Nanobody substitutions against a MurNAc-LAA domain

A glutamate on one of the target's strands placed a negative charge amid glycine-rich loops and phenylalanine rings. The target was a MurNAc-LAA domain-containing protein from Priestia koreensis, and the binder was a nanobody. All structures and binding outcomes described here were predicted by a model, not measured.

Target sequence: MKKVMLDPGHGGKDSGAVGNSLKEKEIVLAISQYAKRFLETQYQGVEVRLTRADDRFIPLNERAQLANDWGADVFVSIHINAGGGSGFETFRSKSANDLTVTLQNTLHNEILKSMNIVSPIKDRGRQQANFLVLRQTAMPAVLTENLFIDSGDSRQLKDQAFLKATGEAHAKAIATFLKLTAVPSKGGTEVSPQKGYSTELAKAVEWAKKEGISDGQRVNEPATRGEILIMLYRALANK

Starting nanobody: QVQLQESGGGLVQPGGSLRLSCAASGTFFYSNAMGWYRQAPGKERELVASIKDEYLTYYAESVEGRFTISRDNVKNTLYLQMNSLKPEDTAMYYCRDFNSGSWGQGTQVTVSS

In silico complex, binder last:
């Protein structure tokens, strides 16, 4: 069982940075919760804890102590930057070992790749600093600064889909670093007798079956107008 | 309520140095993200330097390498060490607490021969 500690920065009376009608403490909690959900649903042999799961203040030394006392295998502190700049950066301690450097590189690459899908994101680089949470934790530890709250970056930070993707990128990097086993997929290759399905079509068929819109049969055959009306009714009127 | 009081401004020759101070009163100084802004006549207020969390600093490109932001959590005071000052650095300098959004009253820095 691999143990992952996620540390959403600030909380409670400590809002973190504030800008553009956003508060850091809320954004980082959302990102952390998306990362936790993705790790626990998509991978086996992992347990995820947050230093806080709600809006409360945790002192810096206590964040490190929680990870150490639990015996976490990896620690990731999640923050949003401020100061009018732009872009993404990560930090390790100045005394970090090679395993921590590997964690930082894995997180940096995966998260930046995810962010760049929507628009170009400035790569501020892999940095070093002796933050208390990085110095005092007993396992590989990295701090991520996920864009700037007080600049044009705030447009992405207001988008819940962006926060979800960012959280999932953290999770994917952590899973790669820990060499976690994915939960077996029920997609694509298991449906091999039905030729002609694109990946997008296969996803649509699975969604329609799950939502009770269609039984997923005869996908390559013409639909009658009545069949289309019934599928639309199931998809739109019952929701 | 957070209150911020700047000091240390003044008249200085090009190439000179000044150290600005911002005395803060309030309960959250240790965890506050804080910064120095400046506003030249006829211009908008711009961020010059910030310090977030313990050691995370940011500097505007125009001052990087010349200015150093720091703070003293015992005295609840934010500092800006300004070296190699240029006429372009002439502005009113403001301290800001990012967590509360509070501003100080400002301290004037004038760089002239």
């Amino acid at each position: 069982m691999k143990k992952v500690m996620l540390d959403p920065g600030h909380g409670g009376k400590d809002s973190g940075a504030v800008g553009n009608s956003l508060k850091e403490k809320e954004i980082v909690l959302a990102i952390s919760q998306y990362a936790k959900r993705f790790l626990e649903t998509q991978y086996q042999g992992v347990e995820v804890r947050l230093t806080r799961a709600d809006d409360r203040f945790i002192p810096l030394n206590e964040r490190a102590q929680l990870a150490n006392d639990w015996g976490a295998d990896v620690f990731v502190s999640i923050h949003i930057n401020a100061g009018g700049g732009s872009g993404f950066e990560t930090f390790r301690s100045k005394s970090a070992n090679d395993l921590t450097v590997t964690l930082q590189n894995t997180l940096h690459n995966e998260i930046l790749k995810s962010m760049n899908i929507v628009s170009p994101i400035k790569d501020r680089g892999r940095q070093q600093a002796n933050f208390l949470v990085l110095r005092q934790t007993a396992m590989p530890a990295v701090l991520t600064e996920n864009l700037f709250i007080d600049s044009g970056d705030s447009r992405q930070l207001k988008d819940q889909a962006f926060l979800k993707a960012t959280g999932e990128a953290h999770a994917k990097a952590i899973a790669t670093f820990l060499k976690l086993t994915a939960v077996p997929s029920k997609g694509g290759t298991e449906v091999s007798p039905q030729k002609g399905y694109s990946t997008e079509l296969a996803k649509a068929v699975e969604w329609a079956k799950k939502e009770g819109i269609s039984d997923g049969q005869r996908v390559n055959e013409p639909a009658t107008r009545g069949e289309i009306l019934i599928m639309l009714y199931r998809a739109l009127a019952n929701k | 309520q957070v209150q911020l009081q700047e000091s240390g401004g003044g008249l200085v020759q090009p190439g000179g140095s000044l150290r600005l101070s911002c005395a803060a009163s309030g309960t959250f100084f240790y965890s506050n993200a804080m910064g120095w802004y400046r506003q030249a006549p006829g211009k908008e207020r711009e961020l010059v330097a910030s310090i977030k969390d313990e050691y995370l600093t940011y500097y505007a490109e125009s001052v990087e390498g010349r200015f150093t932001i720091s703070r003293d959590n015992v005295k609840n005071t934010l500092y800006l060490q300004m070296n190699s000052l240029k006429p372009e650095d002439t502005a009113m300098y403001y301290c800001r607490d990012f967590n509360s959004g509070s501003w100080g009253q400002g301290t004037q820095v004038t760089v002239s021969s």

Numbering runs sequentially along each chain, without an antibody scheme. The strand glutamate was target Glu145. At the start, binder Lys52 in CDR2 formed salt bridges with it and with target Glu24, while binder Glu54, Tyr55 and Leu56 gathered around target Phe131. Each design was compared with the template, meaning the best design up to that point.

1. Lys52Arg and Tyr58Asn, both in CDR2, raised computed binding greatly. Arg52 kept the lysine's salt bridge to target Glu24 and hydrogen bond to the Ile80 backbone, and traded Glu145 and Asn81 for a hydrogen bond to His10 and packing on Ala17. Tyr58 had only grazed target Gly83 and Arg124, whereas Asn58 hydrogen-bonded to Arg124. Binder Leu47 and Asn99 also gained contacts, and binder Asp53 no longer lay near the like charge of Glu145. Better polar pairing probably helped, though neither substitution could be credited alone. This design became the template.

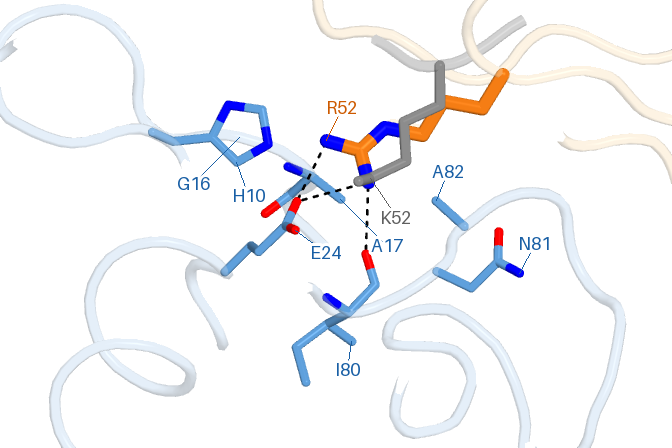
Lys52Arg near target His10, Ala17, Glu24 and Ile80, with the old side chain gray, the new one orange and target residues blue. Throughout, dashed lines are the polar contacts of just the one model drawn; the discussion ignores those that don't recur across predictions.

2. Tyr55Trp in CDR2 left computed binding about the same. Both rings packed against target Ala129, Asn130 and Phe131, so the larger indole apparently found nothing more to grip on this loop. The template kept its tyrosine.

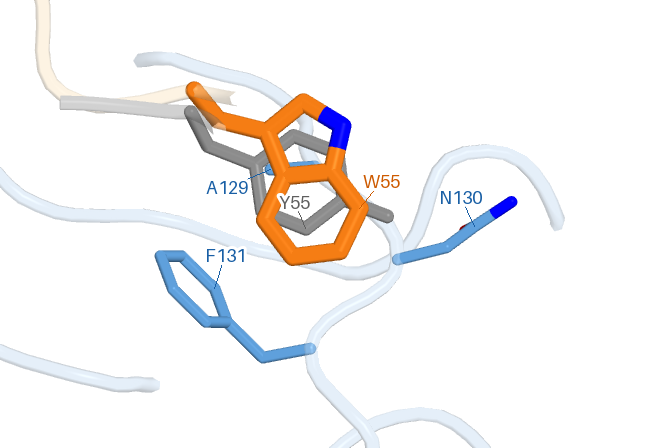
Tyr55Trp beside target Ala129, Asn130 and Phe131.

3. Ser50His in CDR2 with Phe98Trp in CDR3 was expected to reduce affinity sharply, and the model could not place the binder reliably. In the template, Ser50 hydrogen-bonded to the backbone of target Gly83, and Phe98 lay on Gly83 and Gly84. Glycines let a partner come very close to the main chain, so either bulkier replacement may have caused crowding.

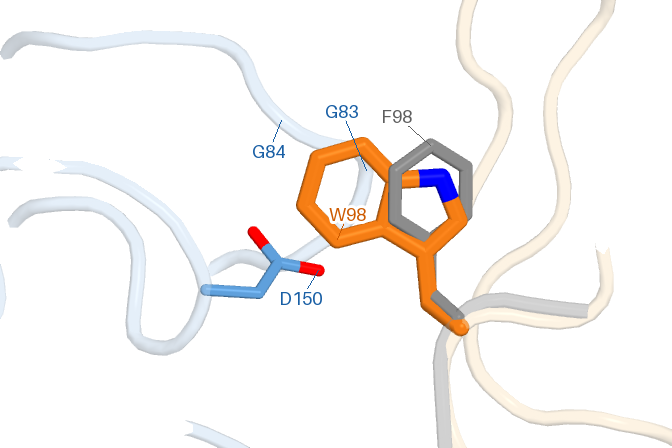
Phe98Trp laid onto the template's pose, with target Gly83, Gly84 and Asp150.

4. With Ser31Lys in CDR1, computed binding went down steeply. Ser31 had hydrogen-bonded to target Asp14 and packed on Gly16, but the lysine variant had no dependable pose. Although lysine can pair with aspartate, its long chain may not have fitted so near the loop.

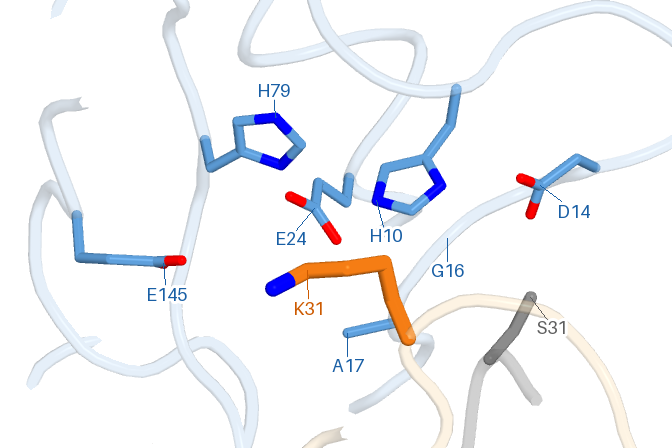
Ser31Lys laid onto the template's pose, near target His10, Asp14 and Gly16.

5. Phe28Thr, also in CDR1, brought a large drop in computed binding and left the docking uncertain. Phe28 had merely brushed target Asp14, so its contacts did not explain the loss. The ring may have supported the shape of its own loop.

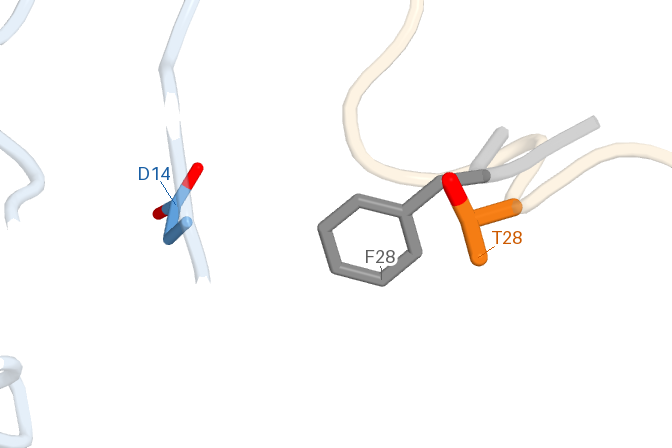
Phe28Thr laid onto the template's pose, beside target Asp14.

6. Thr57Leu and Asn58Leu in CDR2 were expected to reduce affinity greatly. Both original residues had hydrogen-bonded to target Arg124, Thr57 through its backbone, and no convincing complex emerged without them. Leucine retains a backbone but cannot replace an amide's hydrogen bonding, which made position 58 the more obvious suspect, though the pair was not separated.

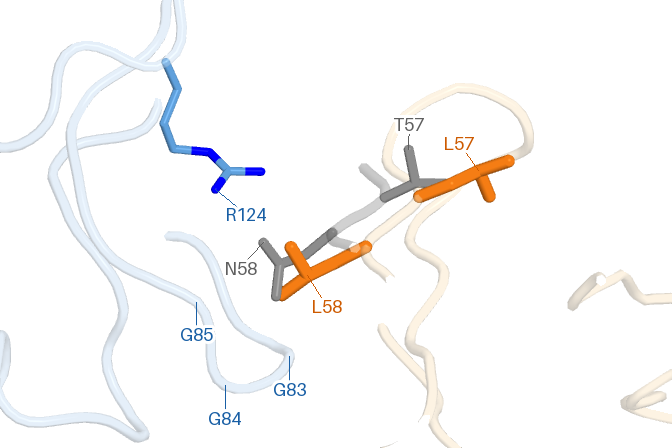
Thr57Leu and Asn58Leu near target Arg124 and Gly83 to Gly85.

7. Computed binding fell far below the template's with Arg52Gly and Tyr55Pro, and the binder's position became unclear. Glycine removed the side chain that had reached target His10, Ala17, Glu24 and Ile80. Proline removed the ring lying on target Ala129 to Phe131 and would also constrain the CDR2 backbone. Either change could have been enough.

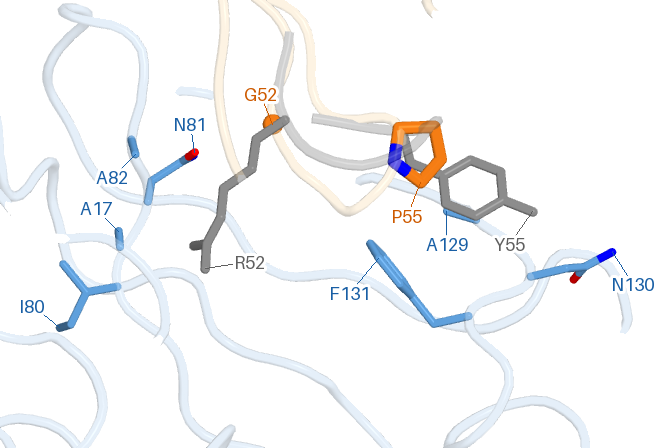
Arg52Gly and Tyr55Pro laid onto the template's pose, with target Ala17, Ile80, Asn130 and Phe131.

8. Asp53Ala with Tyr55Val, both in CDR2, lowered computed binding markedly. Ala53 packed on target Phe131, which the aspartate had hardly reached, but Val55 held no lasting contact where the tyrosine had covered Ala129 to Phe131. Binder Phe28 gained packing, while Leu47, Arg52 and Asn99 lost contacts with target Gly84, Ala17 and Val18, respectively. The binder seemed to have shifted, perhaps because valine was too short to stand in for a ring.

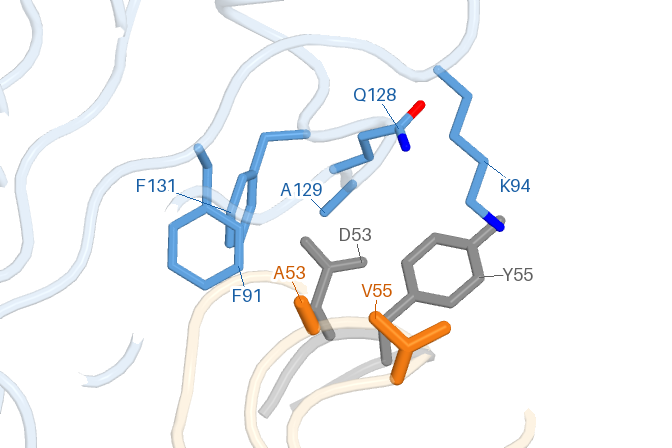
Asp53Ala and Tyr55Val, with the template laid onto the new pose, near target Ala129 and Phe131.

9. Leu56Arg in CDR2 was expected to enhance affinity. Like the leucine, Arg56 packed on target Phe91, Phe131 and Glu145, and it added a salt bridge to Glu145. Arginine probably suited this spot because its chain could lie against aromatic rings while its charged tip met the carboxylate, which had lost its lysine partner in the first design. The gain came even though binder Arg52 let go of target His10 and Ala17. This design became the template.

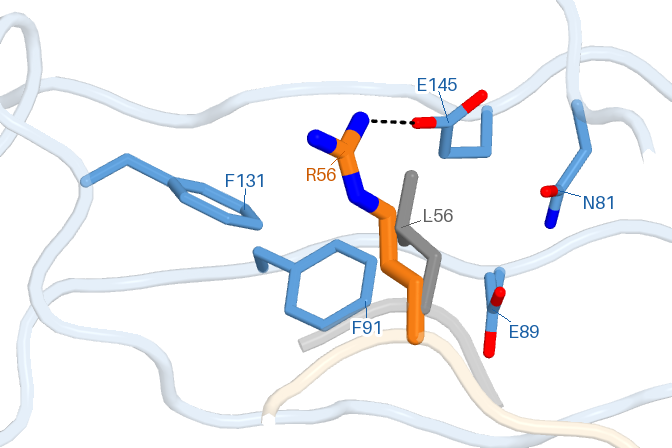
Leu56Arg among target Phe91, Phe131 and Glu145.

10. Tyr55Trp with Asn99Ser in CDR3 made no real difference to computed binding. Trp55 covered the same target loop as the tyrosine. Asn99 had packed on target Val18 and hydrogen-bonded to the backbones of Gly16 and Val18, whereas Ser99 only skimmed Val18. Those bonds therefore appeared dispensable, at least alongside Trp55. Neither substitution was kept.

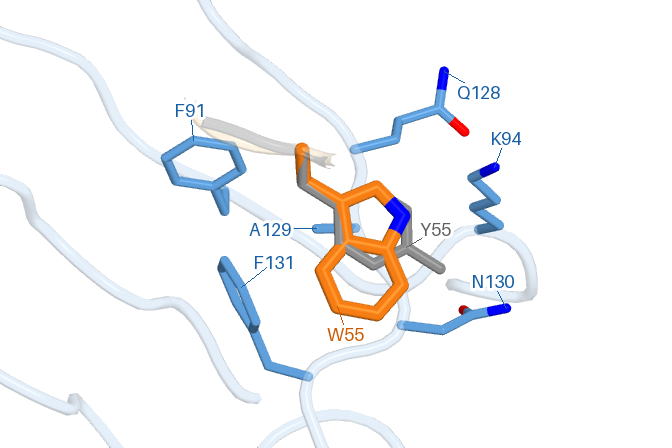
Tyr55Trp with target Ala129, Asn130 and Phe131.

11. Ser31Gly and Tyr55Trp together held computed binding roughly level. In this template Ser31 touched target His10, Asp14 and Gly16 only lightly, and Gly31 made no persistent contact, while Trp55 packed as before. Set beside the lysine result, this suggested that small size mattered more at position 31 than the hydroxyl did. The template stayed unchanged.

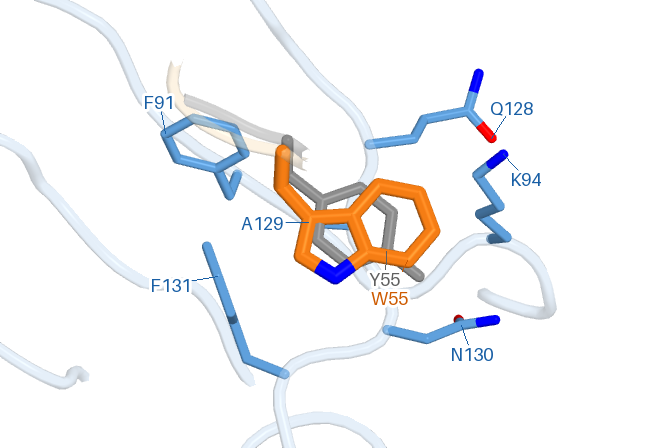
Tyr55Trp against the target loop from Ala129 to Phe131.

12. Phe98Tyr in CDR3 sent computed binding down sharply. Tyr98 retained the packing on target Gly83 and Asp150, and added Ala82 and a backbone hydrogen bond with Val18. Binder Tyr55, Asn58 and Asn99 also found new partners. However, Thr57 and Asn58 lost their hydrogen bonds to target Arg124, and Asn99 lost its bond to Val18. Accommodating the extra hydroxyl may have pulled CDR2 away from Arg124, a cost that the new contacts apparently did not repay.

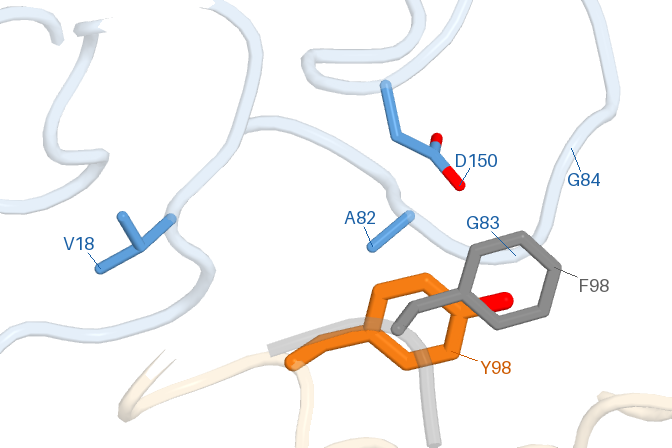
Phe98Tyr near target Val18, Ala82, Gly83 and Asp150.

13. Arg56Gly with Asn58Asp was expected to reduce affinity severely, and the model settled on no clear binding mode. Glycine gave up both the packing on target Phe91 and Phe131 and the salt bridge to Glu145. Aspartate could in principle have paired with target Arg124, as Asn58 had, but its own effect could not be read from this combination.

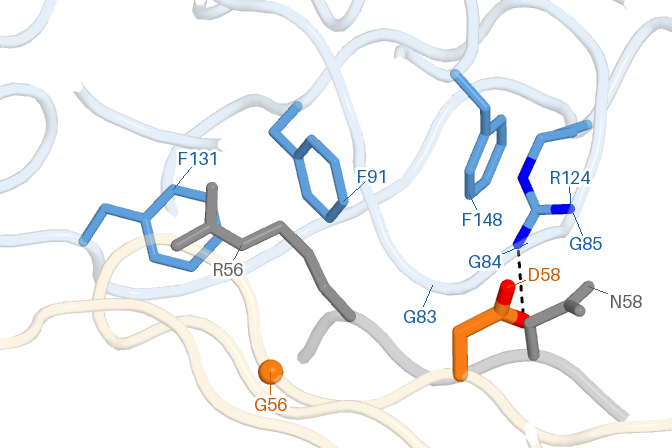
Arg56Gly and Asn58Asp with target Phe91, Arg124 and Phe131.

14. Arg52Tyr caused a steep fall in computed binding, with no trustworthy pose. Arg52 had formed a salt bridge with target Glu24, hydrogen-bonded to the Ile80 backbone and packed on Ala82. A rigid, neutral ring could not supply that charge. Since lysine had also bridged to Glu24, this single substitution pointed to a need for a long, positive side chain.

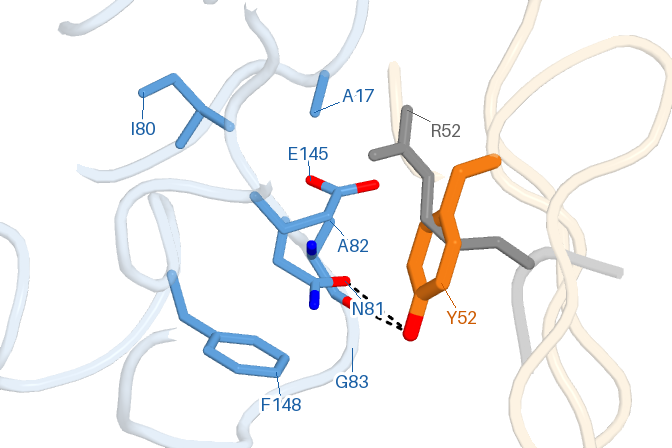
Arg52Tyr near target Ile80, Asn81, Ala82 and Glu145.

15. Tyr55Trp with Gly101Ala in CDR3 was expected to leave affinity essentially unchanged. Tryptophan again matched the tyrosine's packing on target Ala129 to Phe131, and neither residue at position 101 engaged the target consistently. The template was retained.

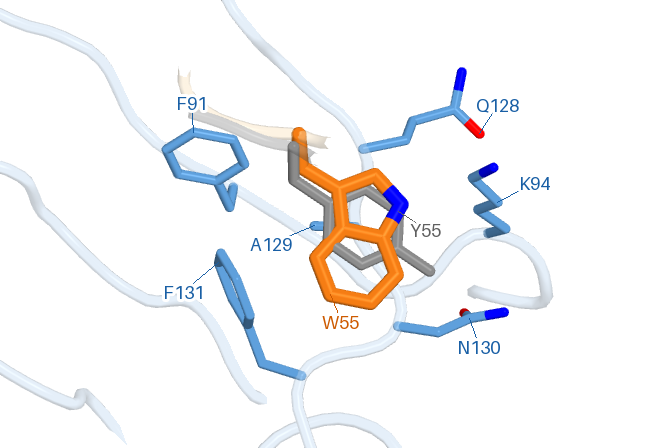
Tyr55Trp next to target Ala129, Asn130 and Phe131.

16. Gly101Ala alone neither raised nor lowered computed binding appreciably. The alanine, like the glycine, formed no stable contact, so the added methyl group presumably had little to act on. It was not carried forward.

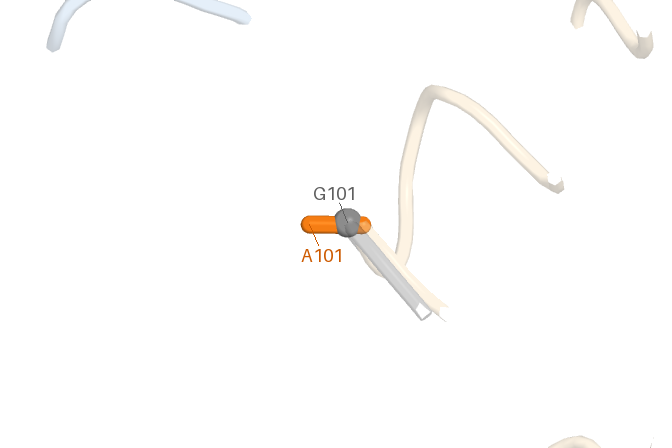
Gly101Ala, with no target residue close enough to be drawn.

The best design overall was the ninth, carrying Lys52Arg, Leu56Arg and Tyr58Asn. Its computed binding was far above that of the starting nanobody, and its interface was modelled with confidence.

Final nanobody: QVQLQESGGGLVQPGGSLRLSCAASGTFFYSNAMGWYRQAPGKERELVASIRDEYRTNYAESVEGRFTISRDNVKNTLYLQMNSLKPEDTAMYYCRDFNSGSWGQGTQVTVSS

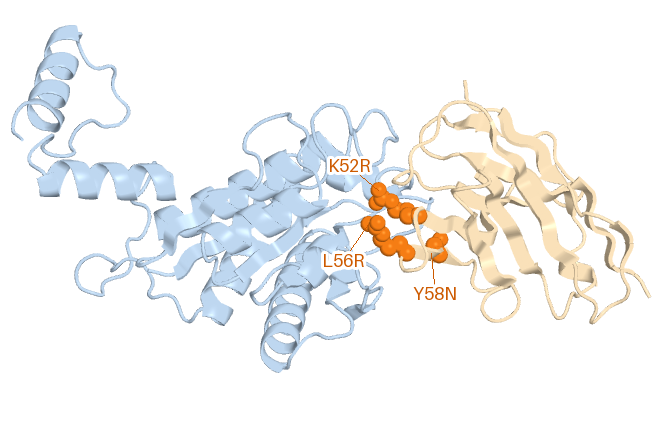
The final complex, with the target pale blue, the binder pale orange and the side chains that differ from the start as orange spheres.

The predictions favored an interface carried mainly by CDR2, with a long, positive side chain for each of the site's glutamates. Binder Arg52 served target Glu24, and Arg56 served Glu145 while packing on Phe91 and Phe131. Position 55 did best with an aromatic ring against target Ala129 to Phe131, tyrosine and tryptophan performing alike. Target Arg124 was met by the backbone of Thr57 and by the small, polar Asn58. Against the loop around target Gly83, the favored binder residues were Ser50 and Phe98.

The predictions argued against tyrosine at 52 or 98, lysine at 31 and threonine at 28. They also disfavored, on the weaker evidence of paired substitutions, glycine at 52 or 56, valine or proline at 55, leucines at 57 and 58, and added bulk at 50 and 98. Glycine at 31, serine at 99 and alanine at 101 appeared tolerable but brought no predicted gain.